Researcher: The target is an Acetobacteraceae protein containing an IclR-type helix-turn-helix domain.

Target sequence: MARRSLRRPVPVPYARMNEKDRERARGLILAHVRNALVAGPHAVLELRKGLPVEALGAFPIVLNEMVEAGEIASMGHSVYARVPWMPATRKVVASPVKDMVFAALSELAREGSLPEELAENLVLPLKTVQRALVDLEGEGMIHESRIPGRYRPVSRRMASHVRRGAAGRIFADVLSHA

Starting minibinder, 78 residues: SEDEDIAEYGDAFLSKFENRVGEIKQHGLSEKQIDLLIKKLSEYLEEIAEFFRSKKAKKRFLKRQKKRLKKLKKKLMQ

The predicted pose of the binder on its target:
């Protein structure tokens, strides 16, 4: 990009970001990397390529935090992938189906709902509902209840603190300490 | 109550590991890695516990999870 730096802001180094800018950059990186890795492993420069300039200075730090948290794993050769036991899902995007499934879960019984019950209630194919549930759980919006196979929304009190894929992140982090 | 929702989340979280002992063991974890896993699970469950309103509910939750973690560790070491 011979650079027309006048037209393009220069990335701000992480050390010079204030806390507000760091949190914004973190949110952008988390959303982008999670979304990209749904489709499978990616080279680090492929992951970086899709980020806005205000996030670039934080990218290596946040990526490392995701690895340390066990959400993603280095596959070697500068390639990153989602943690193995969290099956790859399709790209995480806004979806009327996800919105309908989440809304139904928020209005249904405290015991949570089975995928089959949701599919019947929403008049959707079972596999479509199952895919939406995987995506919602991966986004930290829902969790499995004590009754196996039933899902509920994450508690409002915990919603800002629940880490997406915490179980997978912990396990991947443990694996990285070979 | 919301304390019950929090407890349910934590219970379900640990169940993910309890239900996968065989799969976890296929990775061939060292004793050090198993110790680390149990430590990290305990730390996360303690983070969850900070959201309880009732001190009694928090204490019951942590006591229950501690017992479950000890059992899980024993199974993984076998």
């Amino acid at each position: 990009m011979a650079r027309r730096s006048l037209r393009r802001p220069v990335p701000v180094p992480y050390a010079r970001m204030n806390e507000k800018d760091r949190e914004r950059a973190r949110g952008l990186i988390l959303a982008h990397v999670r979304n990209a890795l749904v489709a499978g492993p990616h080279a680090v420069l492929e992951l970086r390529k899709g980020l806005p300039v205000e996030a670039l200075g934080a990218f290596p730090i946040v990526l490392n935090e995701m690895v340390e948290a066990g959400e993603i794993a280095s596959m070697g050769h500068s390639v990153y992938a989602r943690v193995p036991w969290m099956p790859a899902t399709r790209k995480v995007v806004a979806s009327p189906v996800k919105d309908m499934v989440f809304a139904a879960l928020s209005e249904l019984a405290r015991e949570g709902s089975l995928p089959e019950e949701l599919a019947e209630n929403l008049v959707l194919p079972l596999k479509t509902v199952q895919r939406a549930l995987v995506d919602l759980e991966g986004e930290g919006m829902i969790h499995e209840s004590r009754i196996p196979g039933r899902y509920r929304p994450v508690s409002r009190r915990m919603a800002s603190h629940v880490r997406r894929g915490a179980a997978g992140r912990i396990f991947a982090d443990v694996l990285s300490h070979a | 109550s919301e304390d019950e929702d929090i407890a349910e989340y934590g219970d379900a979280f640990l169940s993910k590991f309890e239900n996968r002992v065989g799969e976890i063991k296929q990775h061939g974890l060292s004793e050090k890695q198993i110790d680390l896993l149990i430590k990290k699970l305990s730390e996360y469950l303690e983070e969850i516990a900070e959201f309880f309103r009732s001190k009694k509910a928090k204490k019951r939750f942590l006591k229950r999870q501690k017992k479950r973690l000890k059992k899980l560790k024993k199974k993984l070491m076998q």

Where does the binder sit?

Modeller: Its first two helices cover a hydrophobic stretch of the target, including M158, I170 and V174, bordered by charged residues such as R152 and D173. All structures and outcomes here are computed, with no laboratory measurement.

Researcher: If I6→Y and Y9→E are made, is the predicted binder stronger or weaker?

Modeller: Weaker. Binder I6 and Y9 originally touch target M158, with Y9 also reaching H143 and V162. The variant cannot be placed reliably. A charge probably suits this largely nonpolar patch poorly, but either mutation could be responsible.

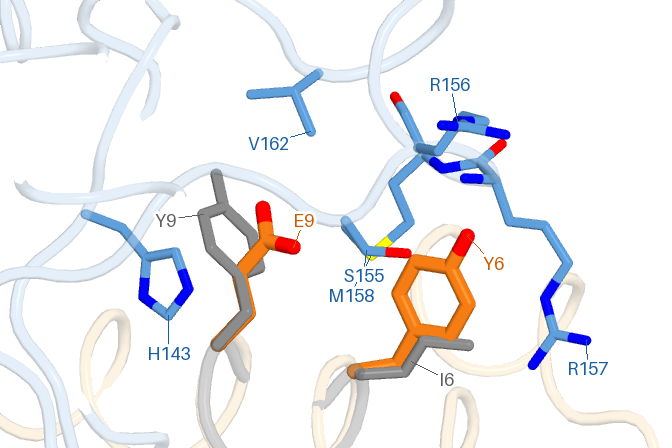
I6→Y and Y9→E overlaid on the earlier pose, with old side chains gray, new ones orange, and target residues including H143, M158 and V162 blue. Here and below, any dashes link polar atoms that lie close in one sampled model; a bond that most other predictions lack is treated as absent in the text.

Researcher: Say we put K40→N into the binder. Gain, loss or no real change?

Modeller: No real change is predicted. Asparagine still touches target I170 and replaces the salt bridge to D173 with a hydrogen bond, so the charge seems dispensable. The starting design remains the current lead.

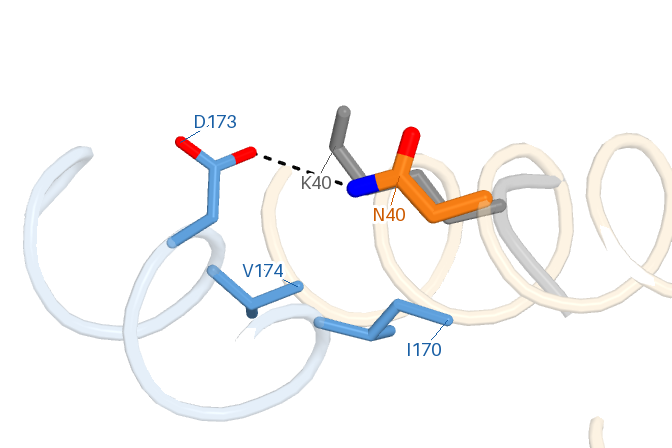
K40→N beside target I170, D173 and V174.

Researcher: Do E4→D, L37→F and K40→H leave binding intact?

Modeller: No, they impair predicted binding. Beforehand, binder E4 only grazes the target, L37 meets target V174, and K40 pairs with target D173. Phenylalanine might crowd V174, but with the variant's position uncertain, the cause is unresolved.

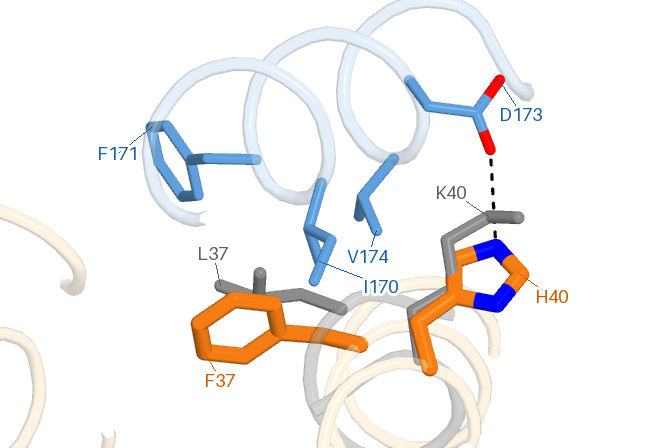
L37→F and K40→H near target I170, D173 and V174.

Researcher: Is the variant with E2→M, D5→Q and F13→I a weaker or stronger partner?

Modeller: Weaker in the prediction, with no dependable placement. It removes the acids that pair with target R157 and R152, plus the ring against target A166, A167 and I170. Any of these losses could matter.

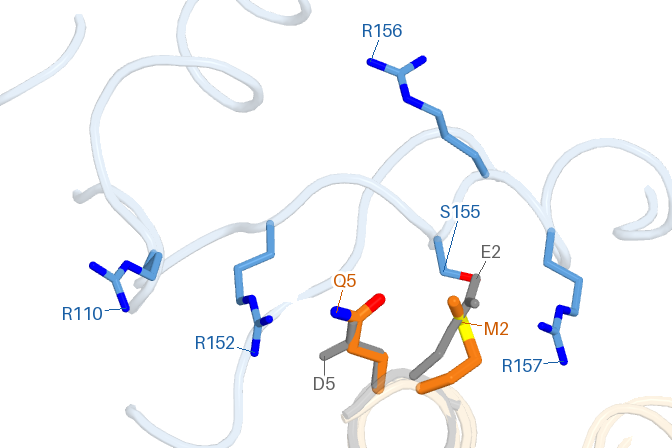
E2→M and D5→Q near target R152, S155 and R157.

Researcher: Does binding rise after K16→I?

Modeller: Yes, predicted binding rises sharply. Lysine's salt bridge to target E137 gives way to isoleucine lying against W85 and E137, suggesting this spot rewards hydrophobic contact. Binder A12 also gains target H143 and E144, although binder D3 and D11 lose salt bridges. This becomes the current lead.

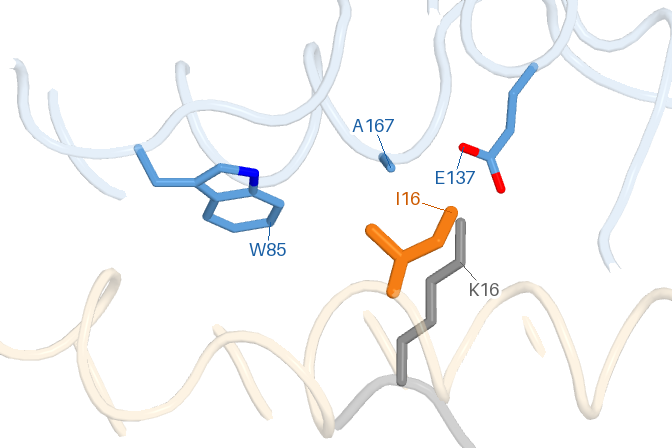
K16→I beside target W85, E137 and A167.

Researcher: If K40→H is made on that lead, is the result stronger or weaker?

Modeller: Neither; the prediction is comparable. Like asparagine, histidine keeps target I170 and exchanges the D173 salt bridge for a hydrogen bond. The lead keeps its lysine.

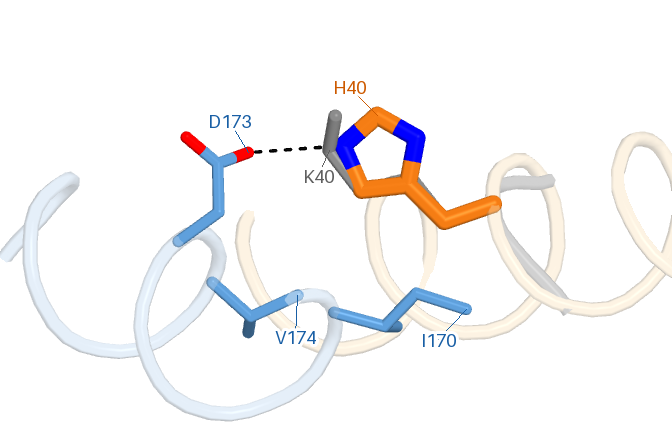
K40→H beside target I170, D173 and V174.

Researcher: Say we introduce F13→Y and Y44→D. Gain, loss or no change?

Modeller: A predicted loss. Binder Y44 rests against target R163, A166 and I170 and hydrogen-bonds to the R163 backbone; aspartate retains only I170. Binder residue 13 meanwhile trades target A166 for H161. Reduced packing may be the cost, though the mutations aren't separated.

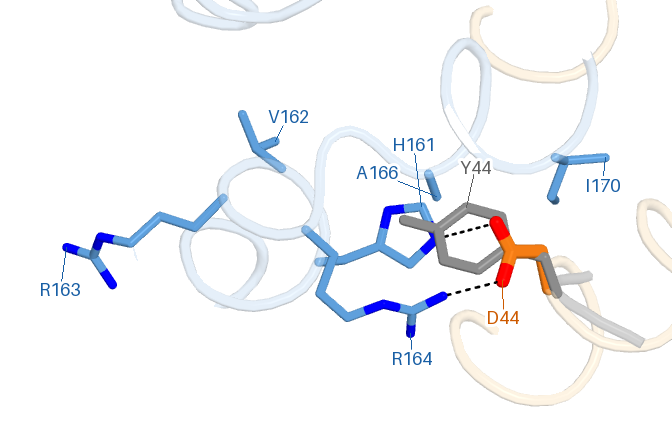
Y44→D near target R163, A166 and I170.

Researcher: Does Y44→G alone leave binding intact?

Modeller: No, it severely impairs modelled binding, and no clear docking emerges. Glycine cannot supply the tyrosine's contacts and may also loosen the helix.

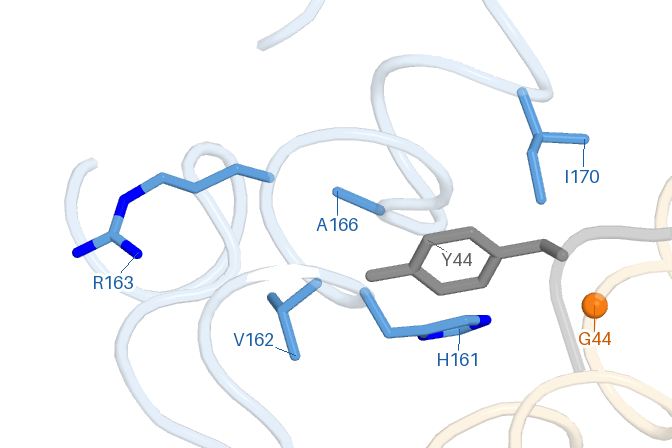
Y44→G near target R163, A166 and I170.

Researcher: Is the variant with E23→Y, K40→H and Q65→M a weaker or stronger partner?

Modeller: Weaker, the prediction suggests. Binder residue 23 touches target W85 either way, H40 hydrogen-bonds to target D173, and residue 65 makes no lasting contact. Elsewhere, binder F17 loses target P87 and F171, and binder I24 loses W85. Those losses may explain it, without implicating one mutation.

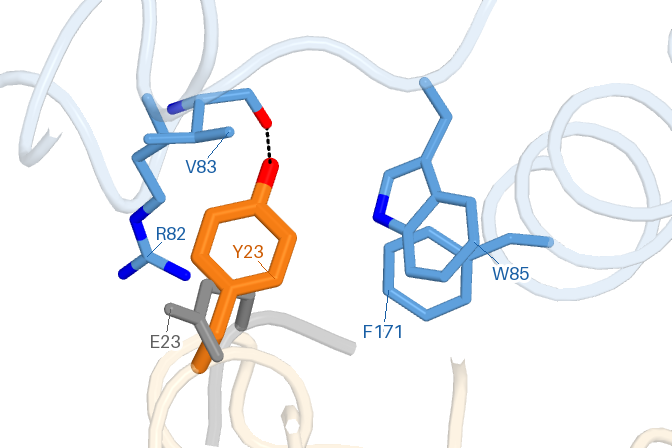
E23→Y near target R82, W85 and F171.

Researcher: Does binding rise after E23→Y, Y44→G and F51→L together?

Modeller: Yes, computed binding rises, and all three enter the current lead. The binder shifts, and its Y23 reaches target M86 and F171 as well as W85. Binder L51 keeps target H161, adding M158 and a backbone hydrogen bond to R157. G44 has no persistent contact. Since it is so damaging alone, its companions presumably compensate in the new pose.

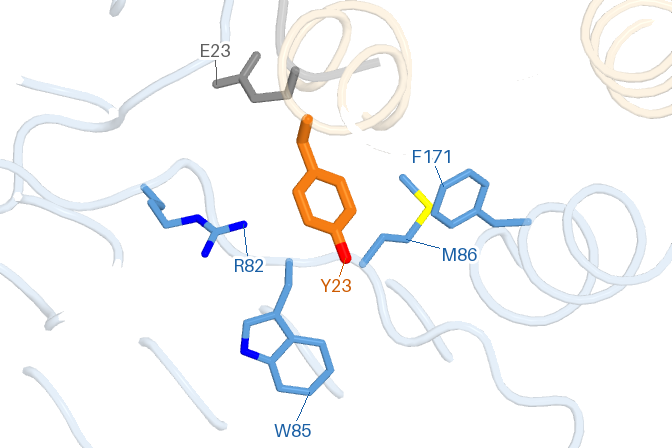
E23→Y near target W85, M86 and F171.

Researcher: If F13→H is made, would you expect a stronger or weaker binder?

Modeller: Much weaker, as modelled. Phenylalanine sits against target I170, which histidine only skims, and binder L41 loses I170 too. A polar ring seems a poor match for that hydrocarbon surface.

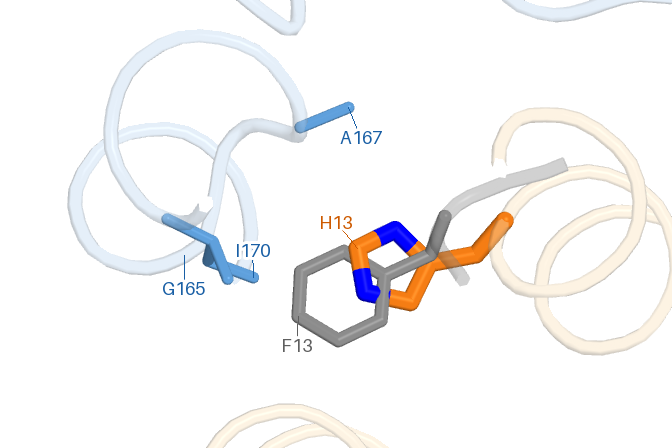
F13→H near target G165, A167 and I170.

Researcher: Say we introduce A12→H. Gain, loss or no change?

Modeller: A large predicted loss, with no trustworthy placement. Alanine fits against target H143 and E144, where there is probably too little room for a ring.

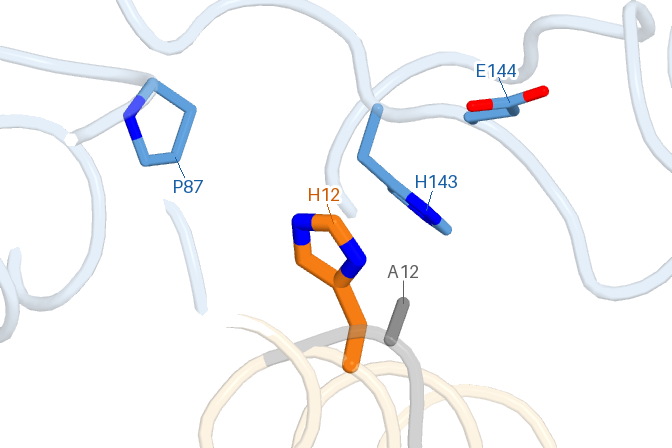
A12→H near target P87, H143 and E144.

Researcher: Do K40→H and E50→K leave binding intact?

Modeller: Yes, and predicted binding improves, so both join the current lead. Histidine again swaps the salt bridge to target D173 for a hydrogen bond, while binder residue 50 has no stable contact before or after. Binder E8 gains a salt bridge to target R146, and binder F13 regains target A167. K40→H was neutral alone on an earlier lead, and the mutated residues' own contacts don't explain the gain.

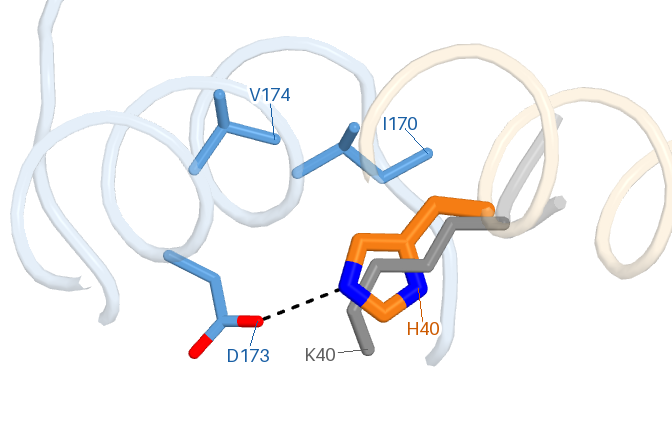
K40→H near target I170, D173 and V174.

Researcher: Is the variant with A12→S, R20→Y and H27→F a weaker or stronger partner?

Modeller: Far weaker, by prediction. Binder residue 12 moves from target E144 to H143 and S145, residue 20 leaves target M86 to hydrogen-bond with the V38 backbone, and residue 27 keeps target F171 and L175. The pose shifts, and binder E8 loses target H143, S145 and its R152 salt bridge, plausibly a costly exchange.

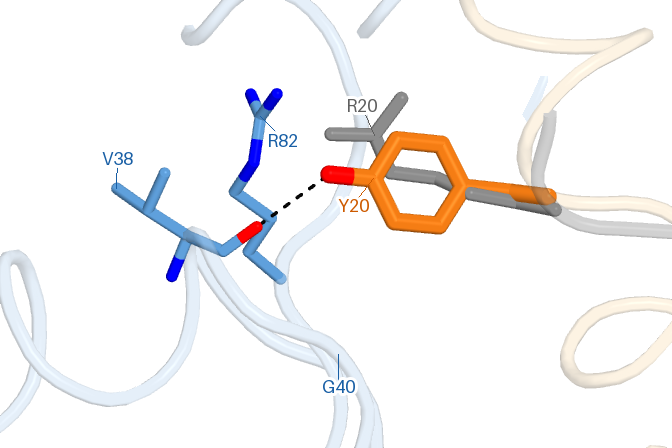
R20→Y near target V38, G40 and R82, with the old binder overlaid on the new pose.

Researcher: Does binding rise after D5→W?

Modeller: No, predicted binding falls steeply. Tryptophan gives up the salt bridge to target R152 and lies along P153, V154 and S155. The binder moves, and its E8 loses target H143, S145 and the R146 backbone. The new packing apparently cannot replace these anchors.

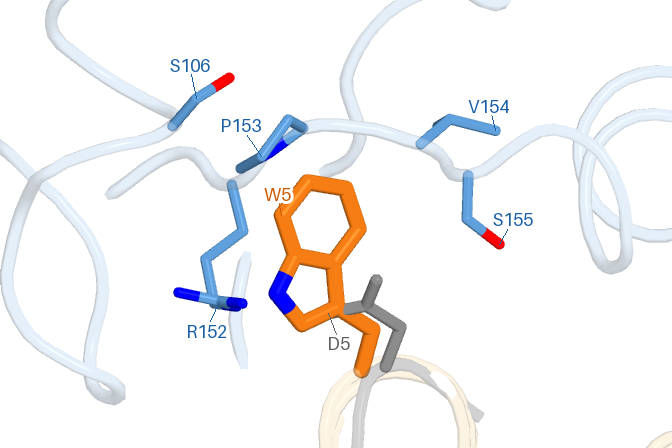
D5→W near target R152, P153 and V154, with the old binder overlaid on the new pose.

Researcher: If Y9→L and I48→M are made, is the result stronger or weaker?

Modeller: Predicted to be weaker. Leucine keeps target H143 and M158 but misses V154 and V162, while binder residue 48 leaves M158 and only brushes V162. Thinner coverage of this patch is the likely cause.

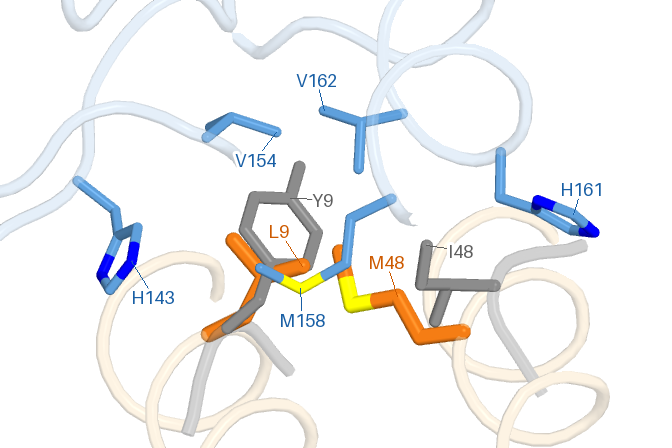
Y9→L and I48→M near target H143, V154, M158 and V162.

Researcher: Say we introduce I16→R and L41→F. Gain, loss or no change?

Modeller: A large computed loss, leaving the binder's position unresolved. In the lead, binder I16 touches target M86, E137 and A167, and binder L41 touches target I170. Charge at the first position or bulk at the second could disrupt that fit.

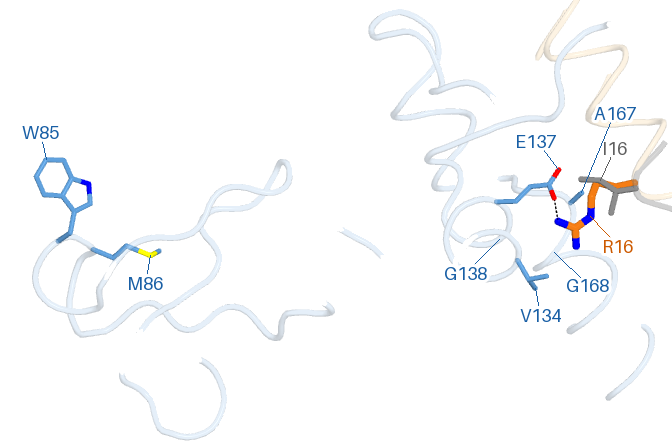
I16→R near target M86, E137 and A167.

Researcher: Which design is best overall?

Modeller: The one carrying K16→I, E23→Y, K40→H, Y44→G, E50→K and F51→L. It is predicted to bind far better than the start, with a confidently modelled interface.

Final sequence: SEDEDIAEYGDAFLSIFENRVGYIKQHGLSEKQIDLLIKHLSEGLEEIAKLFRSKKAKKRFLKRQKKRLKKLKKKLMQ

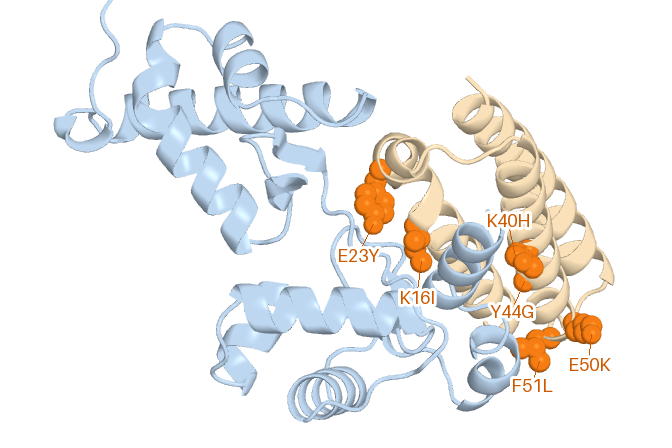
The final complex, with the target pale blue, the binder pale orange, and side chains differing from the start as orange spheres.

Researcher: What does this target want from a binder?

Modeller: The predictions favor broad hydrophobic contact with acidic anchors beside it. Isoleucine at binder position 16, near target M86, gives the clearest single gain. Aromatic binder residues cover nonpolar patches: Y9 at target V154, M158 and V162, F13 at target A167 and I170, and Y23 at target M86 and F171. Aliphatic binder residues L37, L41, I48 and L51 line target V174, I170 and M158. Of these aromatic and aliphatic positions, only 13 is tested alone.

They also favor acids at binder positions 5 and 8, facing target R152, and a small residue at 12. Binder position 40 accepts lysine, asparagine or histidine opposite target D173. They disfavor bulk at binder positions 5 and 12, histidine at 13, and probably charge at 9 or 16. Removing binder Y44 is tolerated here only alongside Y23 and L51, so judge each mutation in the design that carries it.